# Substitutions in a nanobody against a bacterial TIR domain-containing protein

Target, a bacterial TIR domain-containing protein: MARAQVFISYSGHDAFEANLLQYAIETMLAAEGVTAWAYQRDQARSEKDIAAALKQNVRESIATIFLVSPATLEGGAAQWMELAYADAFEVKTFILLHHLEYRELRAREHGVPPLLIASQCNAALEWKNIVGDIRSLVRGVHHP

Starting nanobody (VHH): EVQLVESGGGLVQAGGSLRLSCVASGITISDFPMAWYRQPPGNERDWVATIVDDKTRYADSVKGRFTVSRDNAKNTLYLQMNSLEPEDTATYYCWDFFGAIWGQGTLVTVSS

Backbone model:
């Protein structure tokens, strides 16, 4: 039984990258009892209300990792909704850029939510910083 | 350009062993999570193992039989497969989160 859940938001075009990230998070935070939830592995095929299930999974998570790639910029409507859920529920959100530089994201500000542009983004090489921050959240050192 | 080249596959009797290699270029494998996946004939790719720094995690079906490792100086990922079973027959792929391009894979056939 997982003690804490991390929600991974991603474009369907990035499914294998998200799956690897899911296992990497679970590997690094195994001692803390962290699981990572990602649609491809974890969404029950029998679920009749996918939107409600996604919303509830965000609400129940201690953090969301929002994987942003060029595919996100081309058609990330579902990811935008999940970002809005995380913001509304005050769930900590980490933005991880994949095959995308922050300057490219900013150049598209009219095509992406202002909330994303205002968020602190992590470059691909900084992924371990996200792991460290999640570890701190799980251990309850302090709710920043 | 990221390239991942798998090798070491072949035909082996059940109970035998093989060591697979994945040579990477265009990325430094120690910077990112790396994984092995496999695709049994007629099926989708399944996760086998993940390595992140010195930490590893395995699918239940391979725990205790397979060991993932890497040699950072050679930028190479390994999969040691022991006590092979016919159900391990698949094309094996290595995968990298942040530079990911699937290679051709390396075929492992385990005969009973």

The site centred on a helical stretch of the target from Phe16 to Met28, with Trp127, Lys128 and loop residues His99, Ala124 and Leu125 nearby. Nanobody framework residues Tyr37, Arg45 and Trp102 joined Trp95 of CDR3 around target Phe16, and framework Trp47 lay against target Tyr23. The three CDRs covered most of the remaining, largely hydrophobic surface. Residues are numbered sequentially along each chain, not by an antibody scheme.

All structures and outcomes here were computed, and none was checked by experiment. Each mutant was compared with the parent sequence, meaning the best design at that point.

1. Pro33→Arg in CDR1 gave a far poorer predicted binder. The proline had rested against target Leu20, Ala24 and Trp127, whereas the mutant could not be placed reliably on the target. A long, charged side chain probably fitted badly into this nonpolar patch.

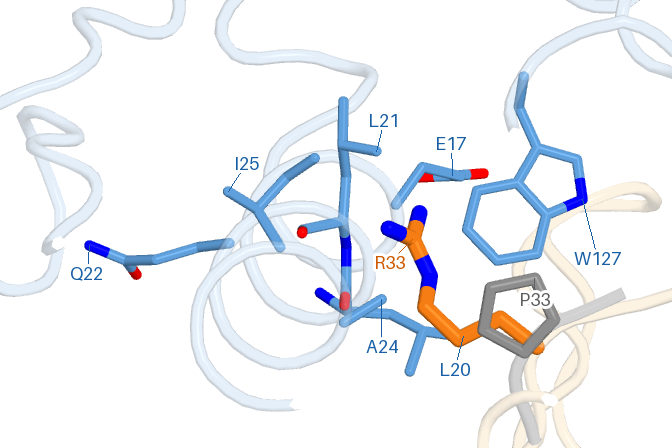
Pro33→Arg overlaid on the parent pose near target Leu20, Ala24 and Trp127, with the old side chain gray, the new one orange and target residues blue. These views use one predicted model apiece and draw its polar contacts as dashes; some don't hold up in repeat predictions, and the text doesn't count them.

2. Pro33→Asp was expected to reduce affinity greatly. Again, no trustworthy binding arrangement emerged. Since a short acid and a long base both fared badly, the likely problem was the cost of burying either charge against target Leu20, Ala24 and Trp127.

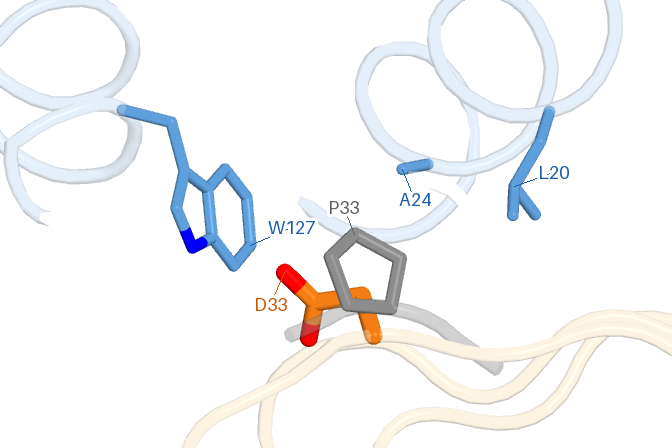
Pro33→Asp overlaid on the parent pose, with target Leu20, Ala24 and Trp127.

3. Phe97→Met in CDR3 had a neutral predicted effect, and Phe97 stayed. The ring had touched target Glu17, Leu20, Leu21, Leu67 and Leu96. Methionine kept Leu20 and Leu21, gave up the others and reached Trp127, suggesting that a flexible hydrophobic side chain could stand in for the aromatic one.

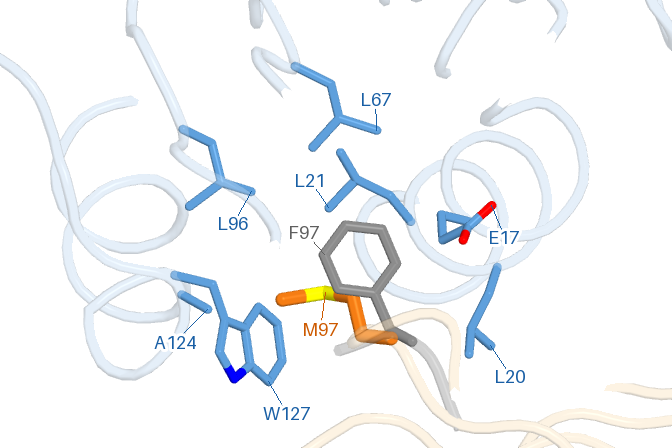
Phe97→Met among target Glu17, Leu20, Leu21, Leu67, Leu96 and Trp127.

4. Phe97→Tyr was far inferior by the score. The modelled complex was too uncertain for new contacts to be assigned. Tyrosine adds only a hydroxyl, but among the target leucines that group may have lacked room or a hydrogen-bond partner, which would fit the tolerance for nonpolar methionine.

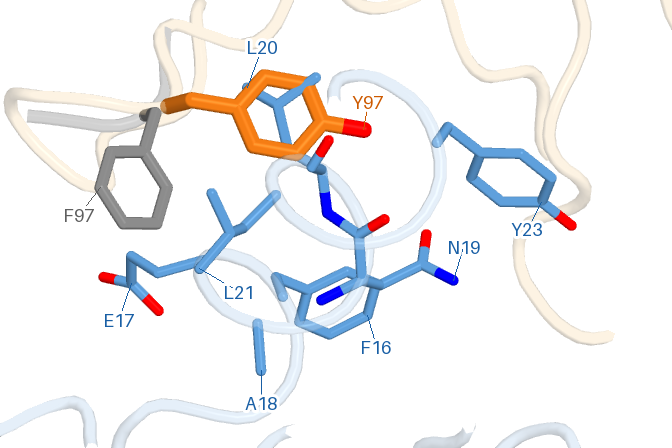
Phe97→Tyr superimposed on the parent pose, beside target residues including Glu17, Leu20 and Leu21.

5. Val52→Ala in CDR2 left predicted affinity about the same and was not kept. Valine had contacted target Ala24, Met28 and Trp127, while alanine reached only Met28. New packing elsewhere may have compensated, as binder Asp53 settled against target Met28 and Lys128, and binder Phe97 against target Ala124.

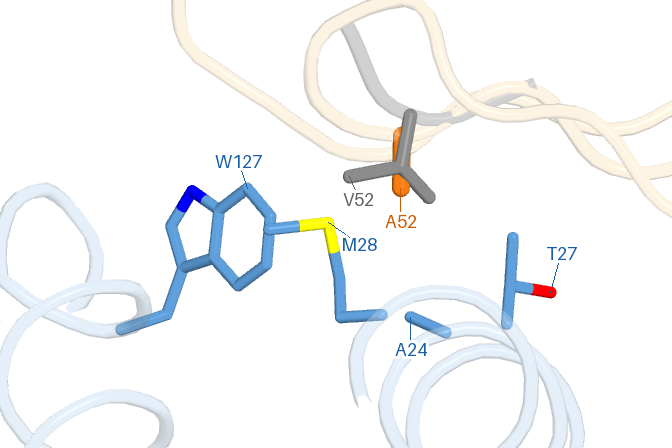
Val52→Ala with target Ala24, Thr27, Met28 and Trp127.

6. Arg57→Ser in CDR2 produced a better predicted binder, which became the parent sequence. Arginine had simply leaned on target Thr27. Serine preserved that contact and added a hydrogen bond to the same residue, so its short reach and hydroxyl probably suited the threonine better.

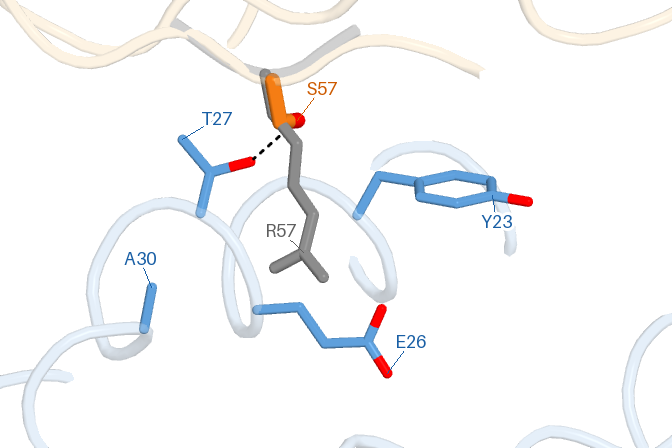
Arg57→Ser with target Tyr23, Glu26, Thr27 and Ala30.

7. Phe98→Tyr in CDR3 was expected to enhance affinity and was carried forward. Both residues made a backbone hydrogen bond to target His99 and lay against His99 and Ala124, so the contacts did not explain the gain. A more polar ring may have suited this position beside the target's loops.

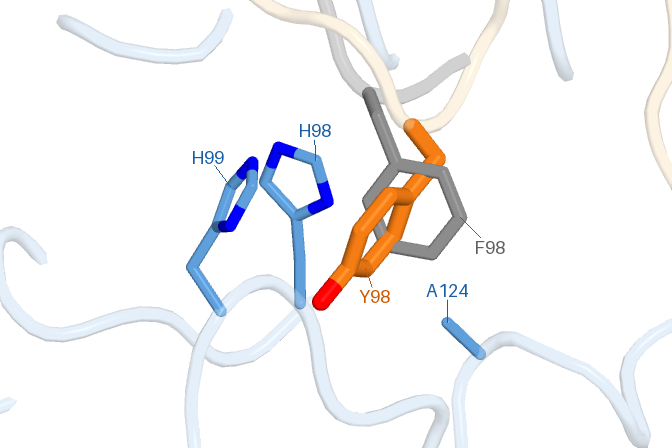
Phe98→Tyr beside target His98, His99 and Ala124.

8. Pro33→Leu was level with the parent sequence by the score, so proline remained. Leucine occupied the same patch of target Leu20, Ala24 and Trp127, consistent with a need for a nonpolar residue there. Binder Ala35, Lys55 and Tyr98 gained contacts with target Leu20, Met28 and Leu125, respectively. In exchange, binder Phe32 left target Ala124, and binder Asp31 lost its contact with target Leu125 and its backbone hydrogen bond to Trp127.

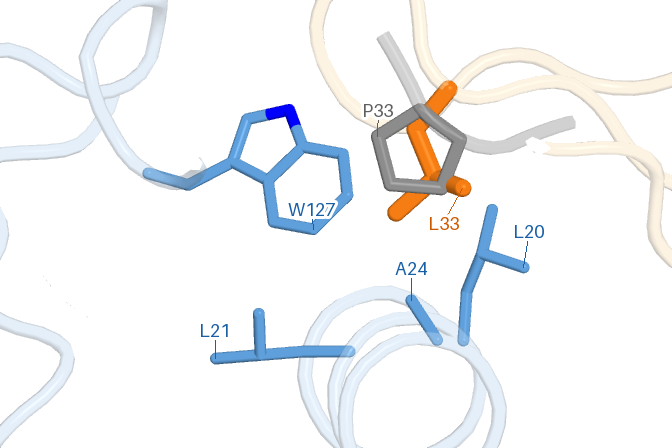
Pro33→Leu with target Leu20, Leu21, Ala24 and Trp127.

9. For Ser57→Lys, the predicted effect was negative. Lysine lay along target Tyr23 and Thr27 but lacked serine's hydrogen bond to Thr27. Both long, basic residues tried here had now trailed serine, suggesting that the hydrogen bond or the small size mattered more than added packing.

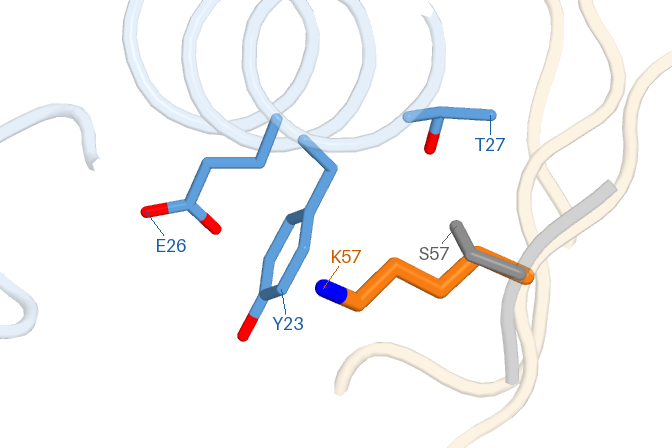
Ser57→Lys near target Tyr23, Glu26 and Thr27.

10. Phe32→Tyr in CDR1, together with Ser57→Lys, made a much poorer predicted binder. Tyr32 retained phenylalanine's contacts with target Ala124 and Leu125 but lost Trp127. Binder Lys57 touched only target Tyr23, leaving Thr27 altogether. The drop exceeded that for Ser57→Lys alone, so Tyr32 apparently added to the cost in this background, although it was not tested by itself.

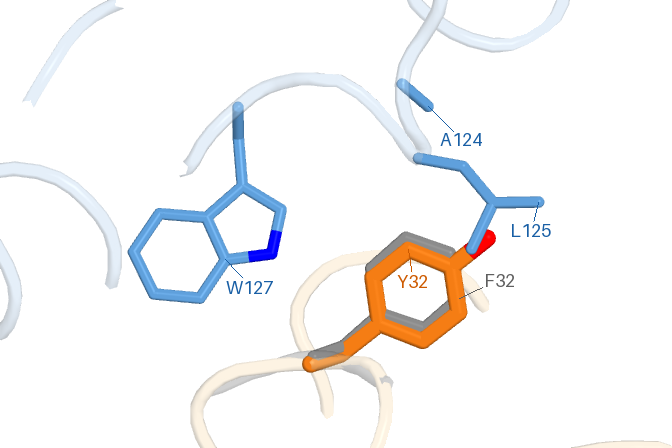
Phe32→Tyr with target Ala124, Leu125 and Trp127.

11. Asp31→Trp in CDR1 made no appreciable difference to predicted affinity and was not adopted. Like aspartate, tryptophan touched target Leu125 and formed a backbone hydrogen bond to Trp127, while binder Thr50 gained a contact with target Tyr23. Tolerance of such different residues suggested that this side chain contributed little.

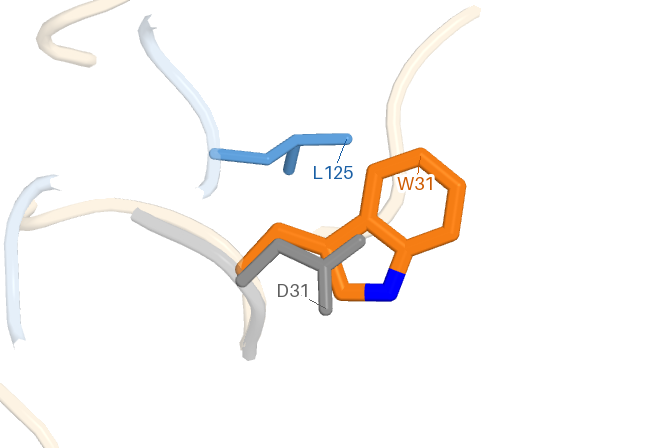
Asp31→Trp next to target Leu125.

12. Phe32→Tyr combined with Pro33→Leu was superior by the score, and both substitutions entered the parent sequence. Tyr32 kept target Leu125 but gave up Ala124 and Trp127, while Leu33 covered target Leu20, Ala24 and Trp127 as proline had. Binder Ala35, Lys55 and Phe97 picked up target Leu20, Met28 and Ala124, respectively. Phe97 also left target Leu67, and binder Asp31 lost its hold on target Leu125 and Trp127. Leu33 alone had been neutral and Tyr32 had appeared costly alongside Lys57, so the benefit probably depended on the two neighbours reseating CDR1 together.

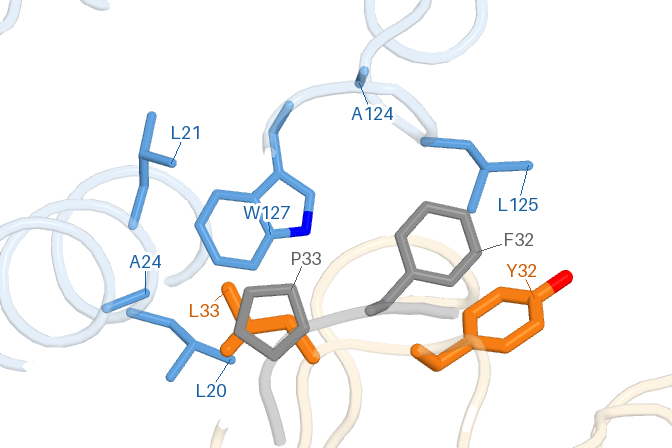
Phe32→Tyr and Pro33→Leu with target Leu20, Ala24, Ala124, Leu125 and Trp127.

13. With Gly99→Asn in CDR3, the predicted effect was positive, and the mutant became the parent sequence. Glycine had made no consistent contact, and asparagine only grazed target His99. Binder Thr50 and Ala100, however, now met target Leu20 and Glu17, respectively. The gain may therefore have been indirect, perhaps through a change in the shape or flexibility of the loop.

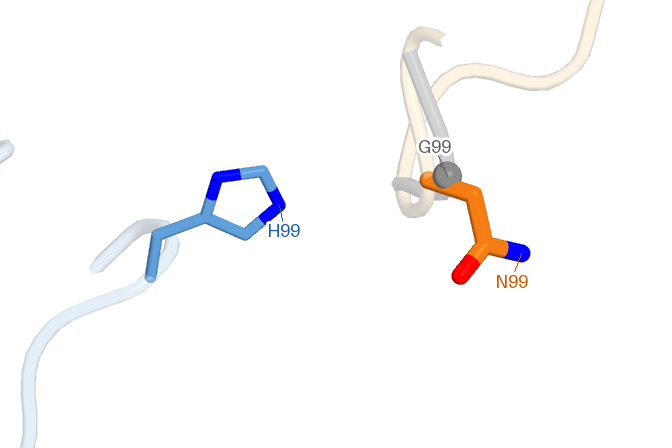
Gly99→Asn beside target His99.

14. Asp53→Gly in CDR2, paired with Tyr98→Gln, was expected to reduce affinity. Glycine removed the salt bridge to target Lys128, whereas Gln98 kept tyrosine's backbone hydrogen bond to target His99 and its contact with Leu125. Binder Thr50 lost target Leu20, and binder Phe97 traded target Trp127 for Leu96. The missing salt bridge was a plausible cause, but its effect could not be separated from the loss of the aromatic ring.

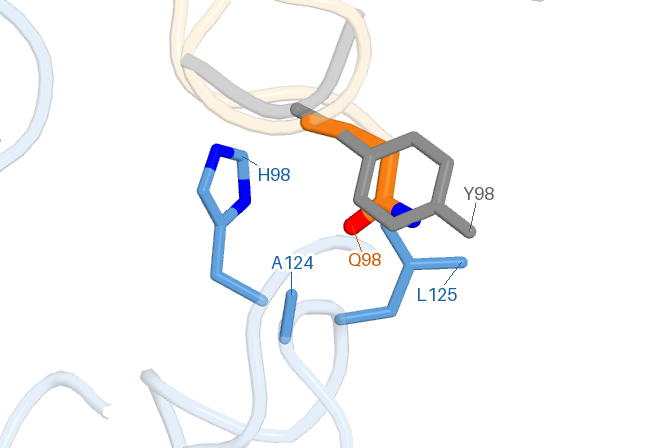
Tyr98→Gln with target His98, Ala124 and Leu125.

15. Tyr98→Arg with Asn99→Ser yielded a poorer predicted binder. Arg98 preserved the backbone hydrogen bond to target His99 and the contact with Leu125, and Ser99 brushed target His99 as lightly as asparagine had. Nearby, binder Phe97 left target Ala124 and Trp127 for Leu96. A similar shift had appeared in the previous mutant, hinting that Tyr98 helped position its neighbour, although neither mutant isolated that effect.

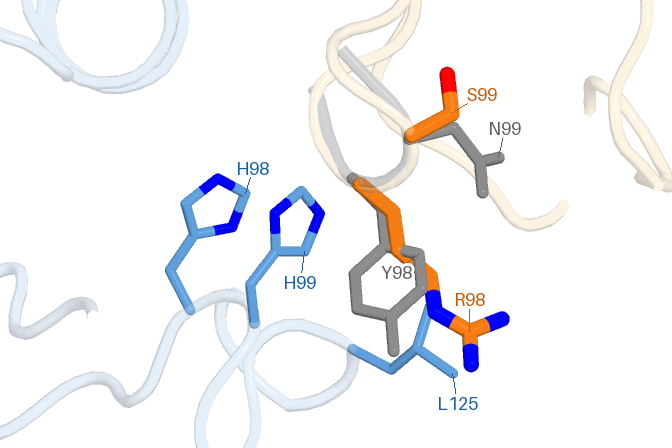
Tyr98→Arg and Asn99→Ser with target His98, His99 and Leu125.

The best design overall was mutant 13, which carried Phe32→Tyr, Pro33→Leu, Arg57→Ser, Phe98→Tyr and Gly99→Asn. It was a far better predicted binder than the starting nanobody, and its interface was modelled with confidence.

Final nanobody: EVQLVESGGGLVQAGGSLRLSCVASGITISDYLMAWYRQPPGNERDWVATIVDDKTSYADSVKGRFTVSRDNAKNTLYLQMNSLEPEDTATYYCWDFYNAIWGQGTLVTVSS

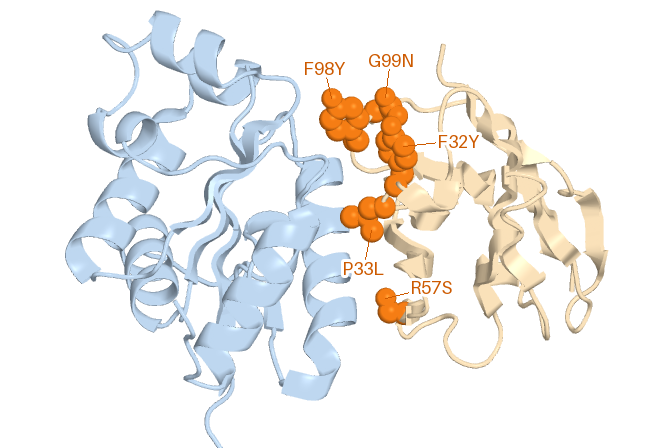
The whole final complex, with the target pale blue, the binder pale orange and side chains that differ from the start shown as orange spheres.

Taken together, the predictions favoured a hydrophobic centre with a few well-placed polar contacts around it. Binder Tyr37, Arg45, Trp95 and Trp102 surrounded target Phe16, and binder Trp47 met target Tyr23, although none of these was varied. Binder position 33 called for a nonpolar residue against target Leu20, Ala24 and Trp127, with leucine doing best when paired with Tyr32. Position 97 accepted phenylalanine or methionine, while positions 31 and 52 tolerated the single substitution tried at each.

Around that centre, the predictions preferred a small hydrogen-bonding serine at binder position 57 facing target Thr27, tyrosine at 98 and asparagine at 99. Less certainly, they supported keeping binder Asp53 opposite target Lys128. They argued against lysine or arginine at 57 and, most strongly, against a charge at 33 or a ring hydroxyl at 97.